# Shaping an antibody interface against MJ0990

The target is MJ0990, a putative sulfur carrier protein from the archaeon Methanocaldococcus jannaschii. The site combines exposed loops with a neighbouring helical surface, and the binder is an antibody Fv.

Target sequence: MVIAMKKLDVTGDICPVPVLKTKKALEELNEGEELEVVGDYKPALENIKRFAENNGYTVVLAEETESRFRIVIKK

Starting antibody: VH: QVQLVQSGAEVKKPGASVKVSCKASGYSKELFVTNWMRQAPGQGLEWMGWILNEVPWDKYADKFQGRVTFTLDTSISTAYMELSRLRSDDTAVYYCAREEQGEPGHLAYWGQGTLVTVSS VL: DVVMTQSPLSLPVTLGQPASISCRSSQSLENPFGHDFLHWYLQKPGQSPQLLIYKVKTKASGVPDRFSGSGSGTDFTLKISRVEAEDVGVYYCMQSLSLPRTFGQGTKLEIK

Predicted starting complex, target first:
Amino acid sequence: MVIAMKKLDVTGDICPVPVLKTKKALEELNEGEELEVVGDYKPALENIKRFAENNGYTVVLAEETESRFRIVIKK
Amino acid sequence: QVQLVQSGAEVKKPGASVKVSCKASGYSKELFVTNWMRQAPGQGLEWMGWILNEVPWDKYADKFQGRVTFTLDTSISTAYMELSRLRSDDTAVYYCAREEQGEPGHLAYWGQGTLVTVSS
Amino acid sequence: DVVMTQSPLSLPVTLGQPASISCRSSQSLENPFGHDFLHWYLQKPGQSPQLLIYKVKTKASGVPDRFSGSGSGTDFTLKISRVEAEDVGVYYCMQSLSLPRTFGQGTKLEIK
């Protein structure tokens, strides 16, 4: 079964912009849909993860490399 | 045009707490970030932290961790900063500032400042 | 913490003459797209700070053309082409790339 996944690229954005864009994108999802967020300001990964967990979203995965992060969030 | 109106000056004893309010006129439902700064007499500006409107997480400079709390009451468009366990070196003017959406560091609107004096 | 160092700290200027303020950061303020998150604020006597310049060179609304900013990475400059009496106050640079956000010490501009 293919789950609809929306994408948000916050590359070049710095705090607090990544979490604010993520919040706005999550509000636009239907129940059960997923949002993939990618970026290169690594401190934002933890902020986005905490936001999602504290607001009842499910973090499906969170990963990072030396220079980038990727997080998938389910509504 | 947005205006930020802060609560009045306060005089406190060491060990007390103070809560400063920052009310925005012409409230908006758009996301925005409220930054808090302070300025000791004759000194420069110091960033204390922020709170994100409609995002429950706040962020503080490490030196204030454990002593400062930021809160929002969105029904009256008012942000609050509470600083506990006050010391004489907390004497300062405290400012709130609204950051333009999507423009980190664009503090376009500032409150008038609130003098907090901590004296024994 | 990113340290912001301004020079000079005191700047007496004759009316109508140019003024220049330097700001240096202990770390690059550049994001991966080449944008530098360095801003300039002016605090006039008895007033709250006001934004002058956003991201090195973008003037805020209502800021006169005599103000300009330049620089990149760790070295930034604010210039006033011809100082007017209303320019008196303390100028601060501020970085917003890293948390905590940090200000320079301030440069007090005075008319001599």

Numbering runs sequentially along each chain, not by an antibody scheme. The target's loops present Gly12, Ile14, Cys15, Pro16 and Tyr41, while its helices supply Val19, Leu20, Lys23 and Phe51. All structures and outcomes here are computed predictions, unverified by experiment. Each candidate is compared with the working design, the best so far, which begins as the starting antibody.

## CDR-H2 and its neighbours

True or false: heavy Glu54→Trp with heavy Trp57→Gln strengthens predicted binding.

Prediction: False; binding gets much weaker. Both positions lie in CDR-H2, where Glu54 has no steady contact and Trp57 only grazes target Arg50. The candidate cannot be placed reliably, so its contacts offer no explanation.

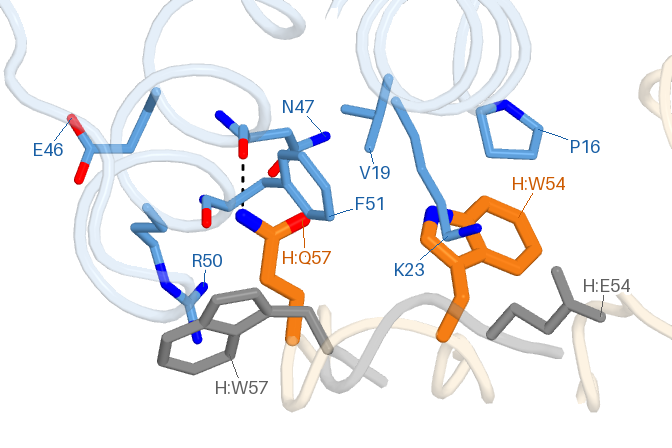
Heavy Glu54→Trp and Trp57→Gln with target Lys23, Asn47 and Arg50; old side chains are gray, new ones orange and target residues blue. These views use one predicted model apiece and draw its polar contacts as dashes; some don't hold up in repeat predictions, and the text doesn't count them.

Does heavy Trp57→Tyr with light Arg101→Gln make the modelled binder stickier?

Prediction: No, far less sticky. Heavy Trp57 brushes target Arg50, and light Arg101 in CDR-L3 brushes target Cys15 and Pro16. Such faint contacts hardly account for the drop, and the new binding geometry is uncertain.

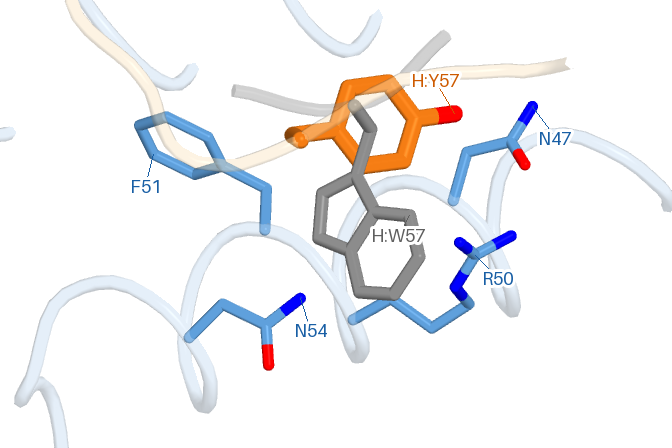
Heavy Trp57→Tyr with target Asn47, Arg50 and Phe51.

Does heavy Leu31→Phe with light Leu99→Pro help or hurt?

Prediction: Hurts badly. Heavy Leu31 in CDR-H1 rests on target Leu20 and Lys23, and light Leu99 in CDR-L3 on target Cys15. No dependable arrangement replaces these contacts. The bulkier ring, proline's backbone restriction or both could be responsible.

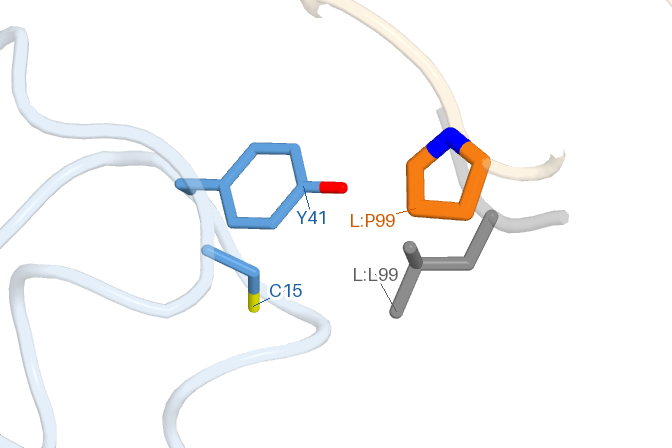
Light Leu99→Pro with target Cys15 and Tyr41.

True or false: heavy Trp57→Asp strengthens predicted binding.

Prediction: False; binding is essentially unchanged. Aspartate could pair with target Arg50, yet only skims it, as tryptophan does. The antibody shifts: heavy Tyr60 hydrogen-bonds to that arginine, and heavy Glu54 and Val55 reach target Lys23 and Val19, respectively. Heavy Leu31 and Leu52 lose target Leu20, perhaps cancelling the gains. The replacement is not kept.

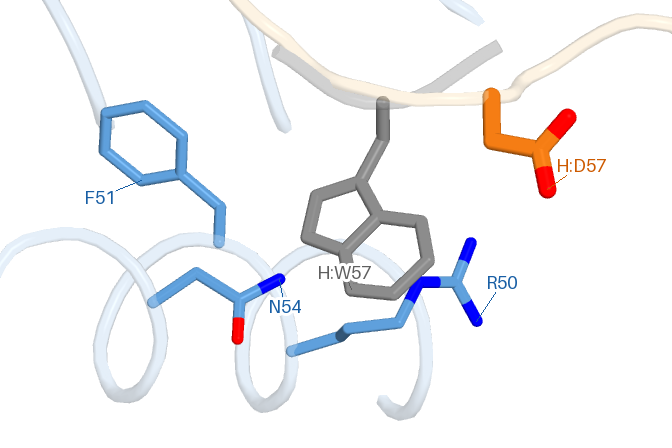
Heavy Trp57→Asp with target Arg50, Phe51 and Asn54.

Does heavy Leu31→Glu with heavy Trp57→Ala make the modelled binder stickier?

Prediction: No, about equally sticky. The glutamate forms a salt bridge with target Lys23, but gives up target Leu20 and approaches the like charge of target Glu27, plausibly an even trade. The alanine scarcely reaches target Val19. Heavy Pro56 gains target Asn54, while heavy Val55 loses target Phe51. The working design stands.

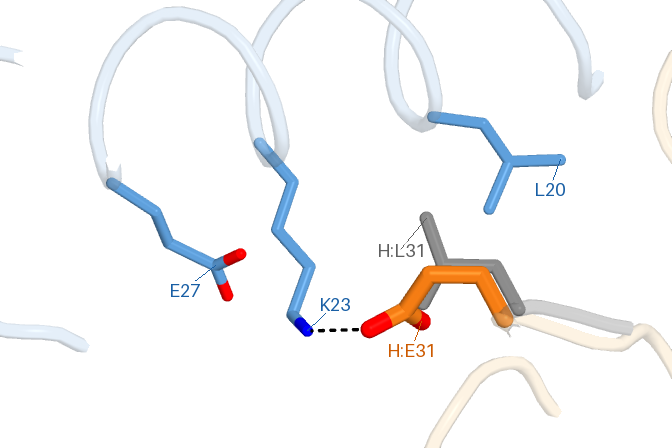
Heavy Leu31→Glu with target Leu20, Lys23 and Glu27.

## Around target Pro16 and Leu20

Does heavy Pro104→Leu with light Pro32→Ser help or hurt?

Prediction: Hurts. Heavy Pro104 in CDR-H3 nestles against target Ile14, Pro16 and Val17, whereas light Pro32 in CDR-L1 just grazes target Asp40. Removing two prolines may loosen the loops, but the new contacts are too uncertain to tell.

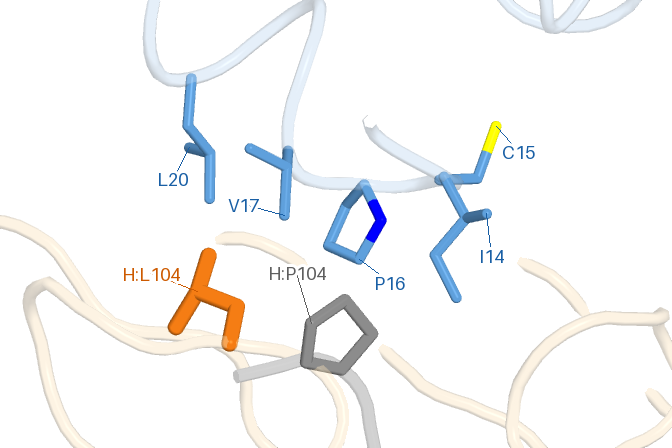
Heavy Pro104→Leu with target Ile14, Pro16 and Val17.

True or false: heavy Leu31→Tyr with heavy Trp50→Lys strengthens predicted binding.

Prediction: False; binding gets far weaker. The leucine meets target Leu20 and Lys23, and the CDR-H2 tryptophan covers target Cys15 and Pro16. No reliable fit emerges afterwards. A flexible, charged lysine probably substitutes poorly for a broad ring on this nonpolar patch, though the tyrosine may contribute too.

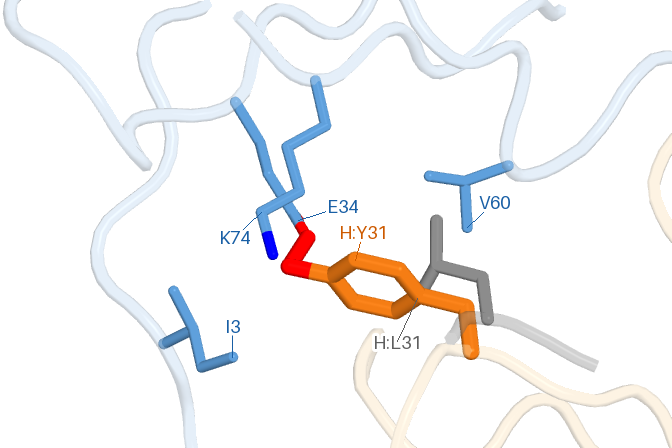
Heavy Leu31→Tyr with target Glu34, Val60 and Lys74, the old binder overlaid on the new pose.

Does heavy Leu31→Tyr with heavy Pro56→Gly make the modelled binder stickier?

Prediction: No, less sticky. The leucine touching target Leu20 and Lys23 again becomes a ring, and the antibody's placement is doubtful. Heavy Pro56 has no steady contact, but flexible glycine there might unsettle CDR-H2.

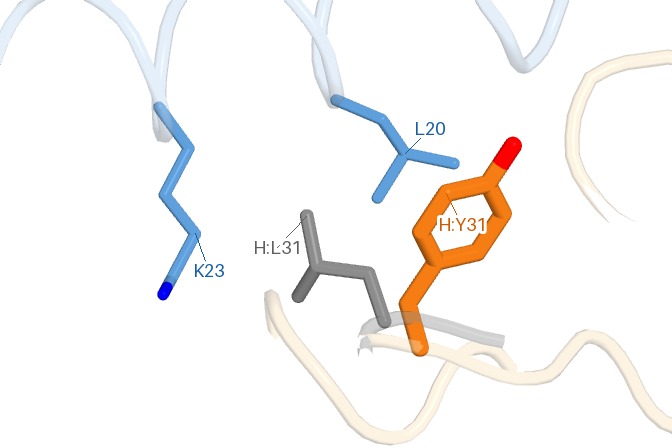
Heavy Leu31→Tyr with target Leu20 and Lys23.

Does heavy Glu54→Tyr help or hurt?

Prediction: Hurts greatly. The glutamate holds no lasting contact and the tyrosine candidate has no trustworthy placement, so contacts leave this unexplained. Along with the earlier tryptophan, it suggests that this position dislikes large rings or benefits from its negative charge.

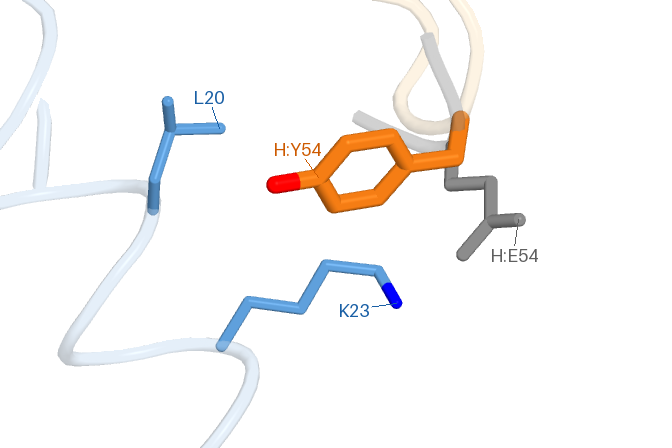
Heavy Glu54→Tyr with target Leu20 and Lys23.

True or false: heavy Glu54→Trp with light Asn31→Gln strengthens predicted binding.

Prediction: False; binding weakens sharply. Light Asn31 in CDR-L1 hydrogen-bonds to the backbone of target Gly12, a bond that longer glutamine might misalign. However, the new geometry is unresolved, and another ring at heavy position 54 could explain the loss by itself.

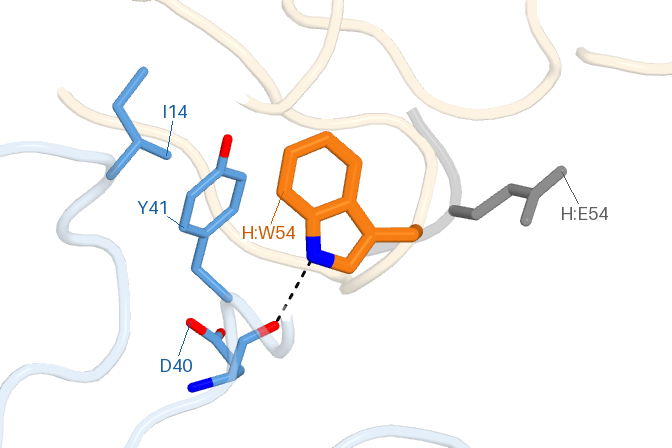
Heavy Glu54→Trp with target Ile14, Asp40 and Tyr41, the old binder overlaid on the new pose.

Does heavy Trp50→Leu with heavy Pro104→Phe make the modelled binder stickier?

Prediction: No, much less sticky. Both original residues press on target Pro16 and its neighbours, and the candidate finds no convincing fit. The replacements remain hydrophobic, which suggests that shape matters here as well as greasiness.

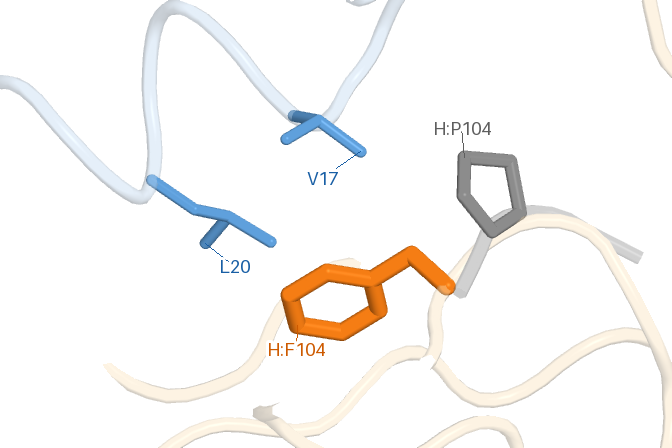
Heavy Pro104→Phe with target Val17 and Leu20, the old binder overlaid on the new pose.

## The light-chain loops and CDR-H2

Does heavy Val55→Ile with light Leu97→Val help or hurt?

Prediction: Hurts severely. Heavy Val55 in CDR-H2 touches target Phe51. Light Leu97 in CDR-L3 leans on target Ile14 and hydrogen-bonds through its backbone to target Tyr41. Lengthening one side chain and shortening the other may spoil the fit, but the new contacts cannot be read with confidence.

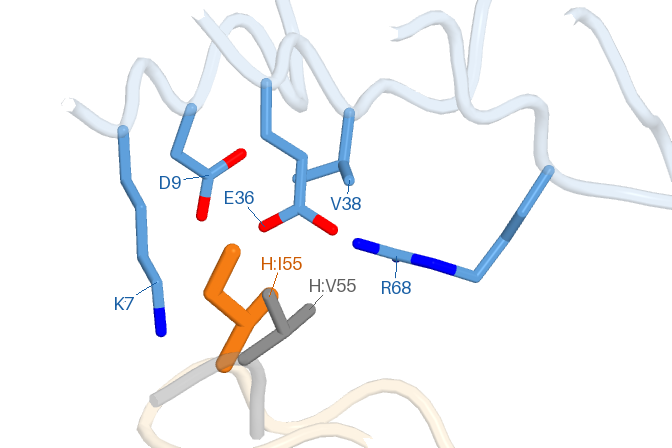
Heavy Val55→Ile with target Lys7, Glu36 and Val38, the old binder overlaid on the new pose.

True or false: light Phe33→Lys strengthens predicted binding.

Prediction: False; binding stays about the same. This CDR-L1 position trades packing against target Thr11 and Gly12 for a salt bridge to target Asp13, whose benefit may be offset by the nearby positive charge of target Lys21. Heavy Glu30 gains target Lys23, and heavy Gln101 replaces heavy Leu52 against target Leu20. The phenylalanine stays.

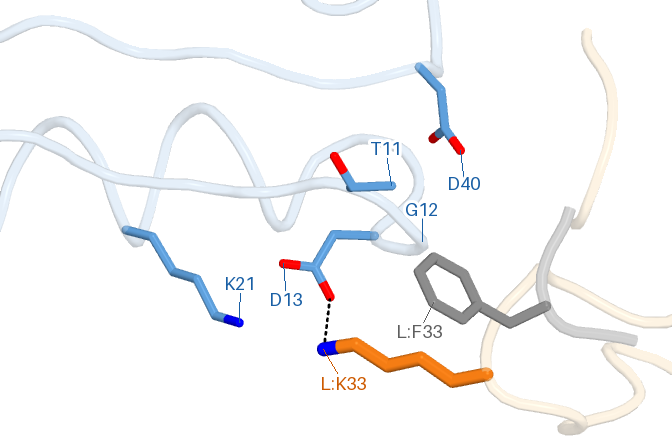
Light Phe33→Lys with target Thr11, Gly12, Asp13 and Lys21.

Does light Leu97→Phe make the modelled binder stickier?

Prediction: Yes, much stickier. Phenylalanine keeps both the contact with target Ile14 and the backbone hydrogen bond to target Tyr41. Heavy Trp57 takes over from heavy Val33 against target Pro16, and light Asn31 adds packing on target Gly12. With the position's own partners unchanged, the larger ring may fill the space better and subtly reseat the antibody. This candidate becomes the working design.

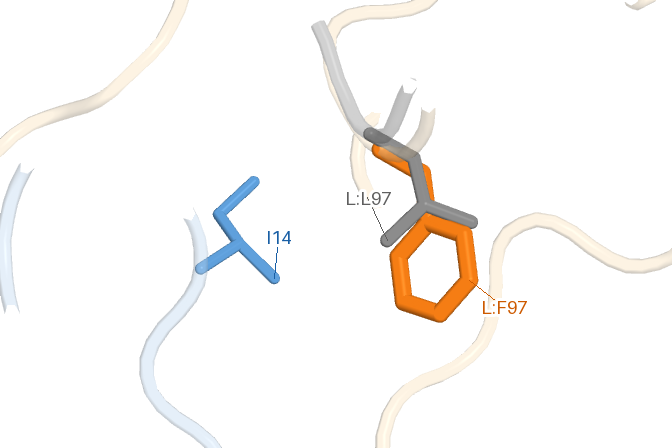
Light Leu97→Phe with target Ile14.

Does heavy Leu52→Ile with light Pro32→Ser help or hurt?

Prediction: Helps. In the working design, heavy Leu52 in CDR-H2 touches target Pro16 and Leu20; isoleucine keeps only Pro16. Light Pro32 now rests against target Asp40, and serine turns that contact into a hydrogen bond. A hydroxyl suits a carboxylate, but neither replacement is tested alone, and the same serine appears in the unfavourable pairing with heavy Pro104→Leu. The isoleucine and serine are both carried forward.

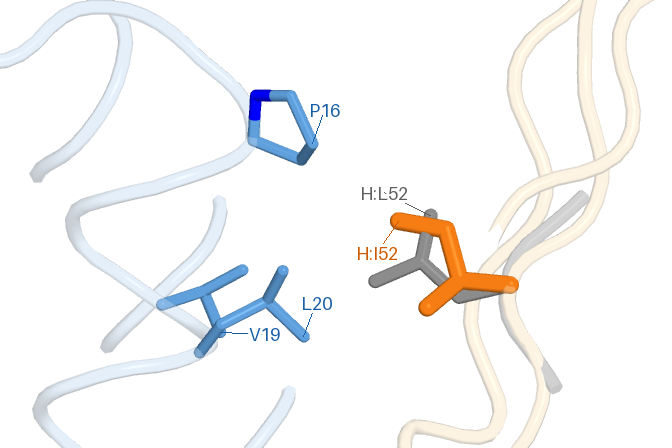
Heavy Leu52→Ile with target Pro16, Val19 and Leu20.

## Around target Cys15

True or false: heavy Pro56→Asn with heavy Gly105→Asn strengthens predicted binding.

Prediction: True, binding improves slightly. Heavy position 56 gives up packing on target Phe51 and merely brushes target Asn55. In CDR-H3, where glycine has no steady contact, heavy Asn105 meets target Ile14 and hydrogen-bonds to the backbone of target Cys15. Heavy Val55 gains target Val19, but heavy Pro104 loses target Ile14 and Pro16, which may limit the benefit. Both replacements join the working design.

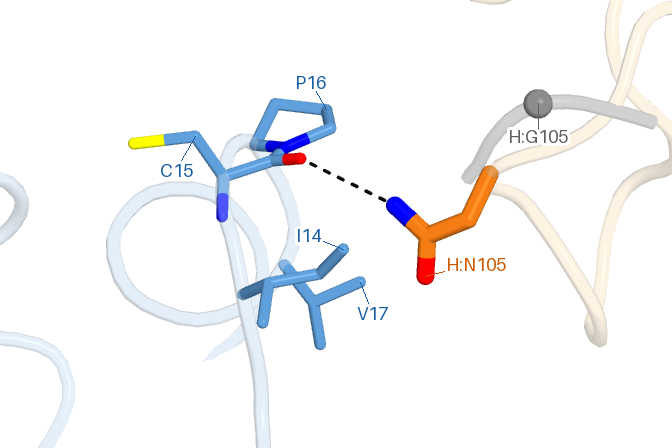
Heavy Gly105→Asn with target Ile14, Cys15 and Pro16.

Does light Arg101→Tyr make the modelled binder stickier?

Prediction: No, about equally sticky. Arginine only skims target Cys15 and Pro16, and tyrosine makes no steady contact, suggesting a marginal position. Heavy Trp57 also loses touch with target Cys15. The arginine is retained.

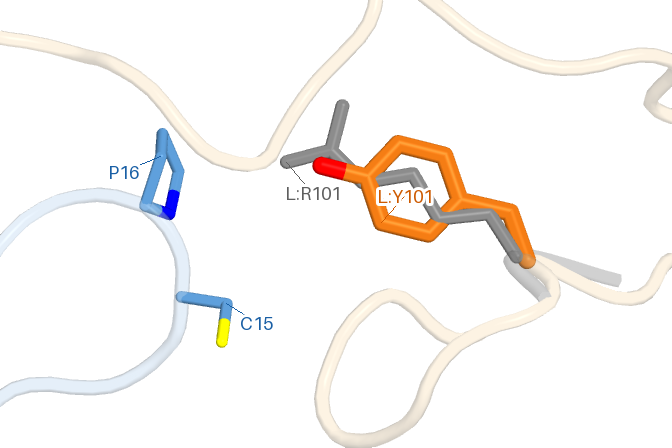
Light Arg101→Tyr with target Cys15 and Pro16.

Does heavy Trp57→Gln with light Phe97→Val help or hurt?

Prediction: Hurts. Heavy Trp57 by now spreads across target Cys15, Pro16, Val19 and Asn47, whereas glutamine offers a hydrogen bond to that asparagine's backbone. Light Val97 keeps target Ile14 and the backbone bond to target Tyr41, but no longer packs against the tyrosine. Heavy Val33 regains target Pro16, and heavy Ile52 replaces heavy Val55 against target Leu20. Lost aromatic packing at either or both positions is a likely cause, and neither replacement is kept.

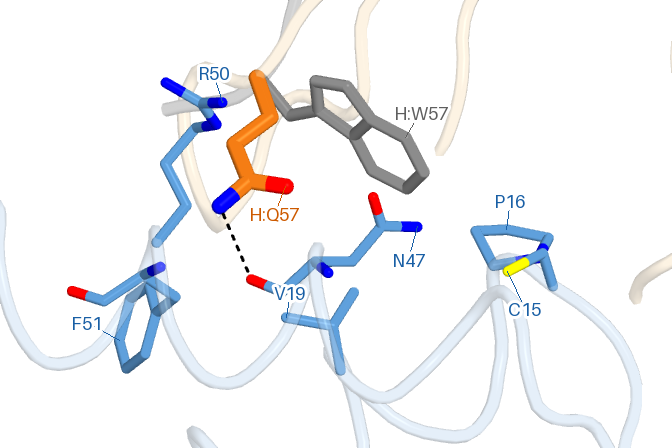
Heavy Trp57→Gln with target Cys15, Pro16, Val19 and Asn47.

## The whole interface

The best design carries heavy Leu52→Ile, Pro56→Asn and Gly105→Asn, with light Pro32→Ser and Leu97→Phe. It is predicted to bind far better than the starting antibody, through a confidently modelled interface.

Final antibody: VH: QVQLVQSGAEVKKPGASVKVSCKASGYSKELFVTNWMRQAPGQGLEWMGWIINEVNWDKYADKFQGRVTFTLDTSISTAYMELSRLRSDDTAVYYCAREEQGEPNHLAYWGQGTLVTVSS VL: DVVMTQSPLSLPVTLGQPASISCRSSQSLENSFGHDFLHWYLQKPGQSPQLLIYKVKTKASGVPDRFSGSGSGTDFTLKISRVEAEDVGVYYCMQSFSLPRTFGQGTKLEIK

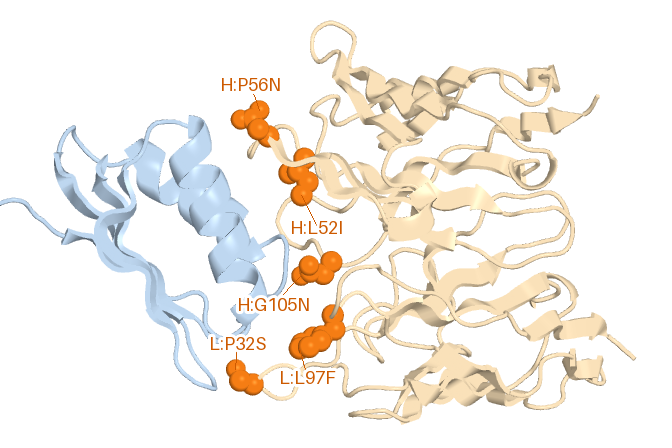
The final complex, with the target pale blue, the binder pale orange and side chains that differ from the start as orange spheres.

The predictions favour aromatic cover for the target's loops: heavy Trp50 and Trp57 over target Cys15 and Pro16, light Phe37 on target Ile14, and light Phe97 against target Ile14 and Tyr41. Light Phe97 has the clearest individual support. Heavy Trp57 seems to depend on context, being dispensable while it only grazes the target. On the helical surface, heavy Phe32, Glu54 and Val55 gather around target Leu20, with the compact valine also reaching target Val19, Lys23 and Phe51.

They also favour short polar side chains with a hydrogen-bond partner in reach: light Asn31 at the backbone of target Gly12, light Ser32 at target Asp40, and heavy Asn105 at the backbone of target Cys15, although none is tested alone. New salt bridges beside a like charge bring no predicted gain. The clearest thing to avoid is a large ring at heavy position 54. Paired replacements also argue, less directly, against rings at heavy 31, bulkier residues at heavy 104, removing heavy Trp50 and shrinking light 97 to valine.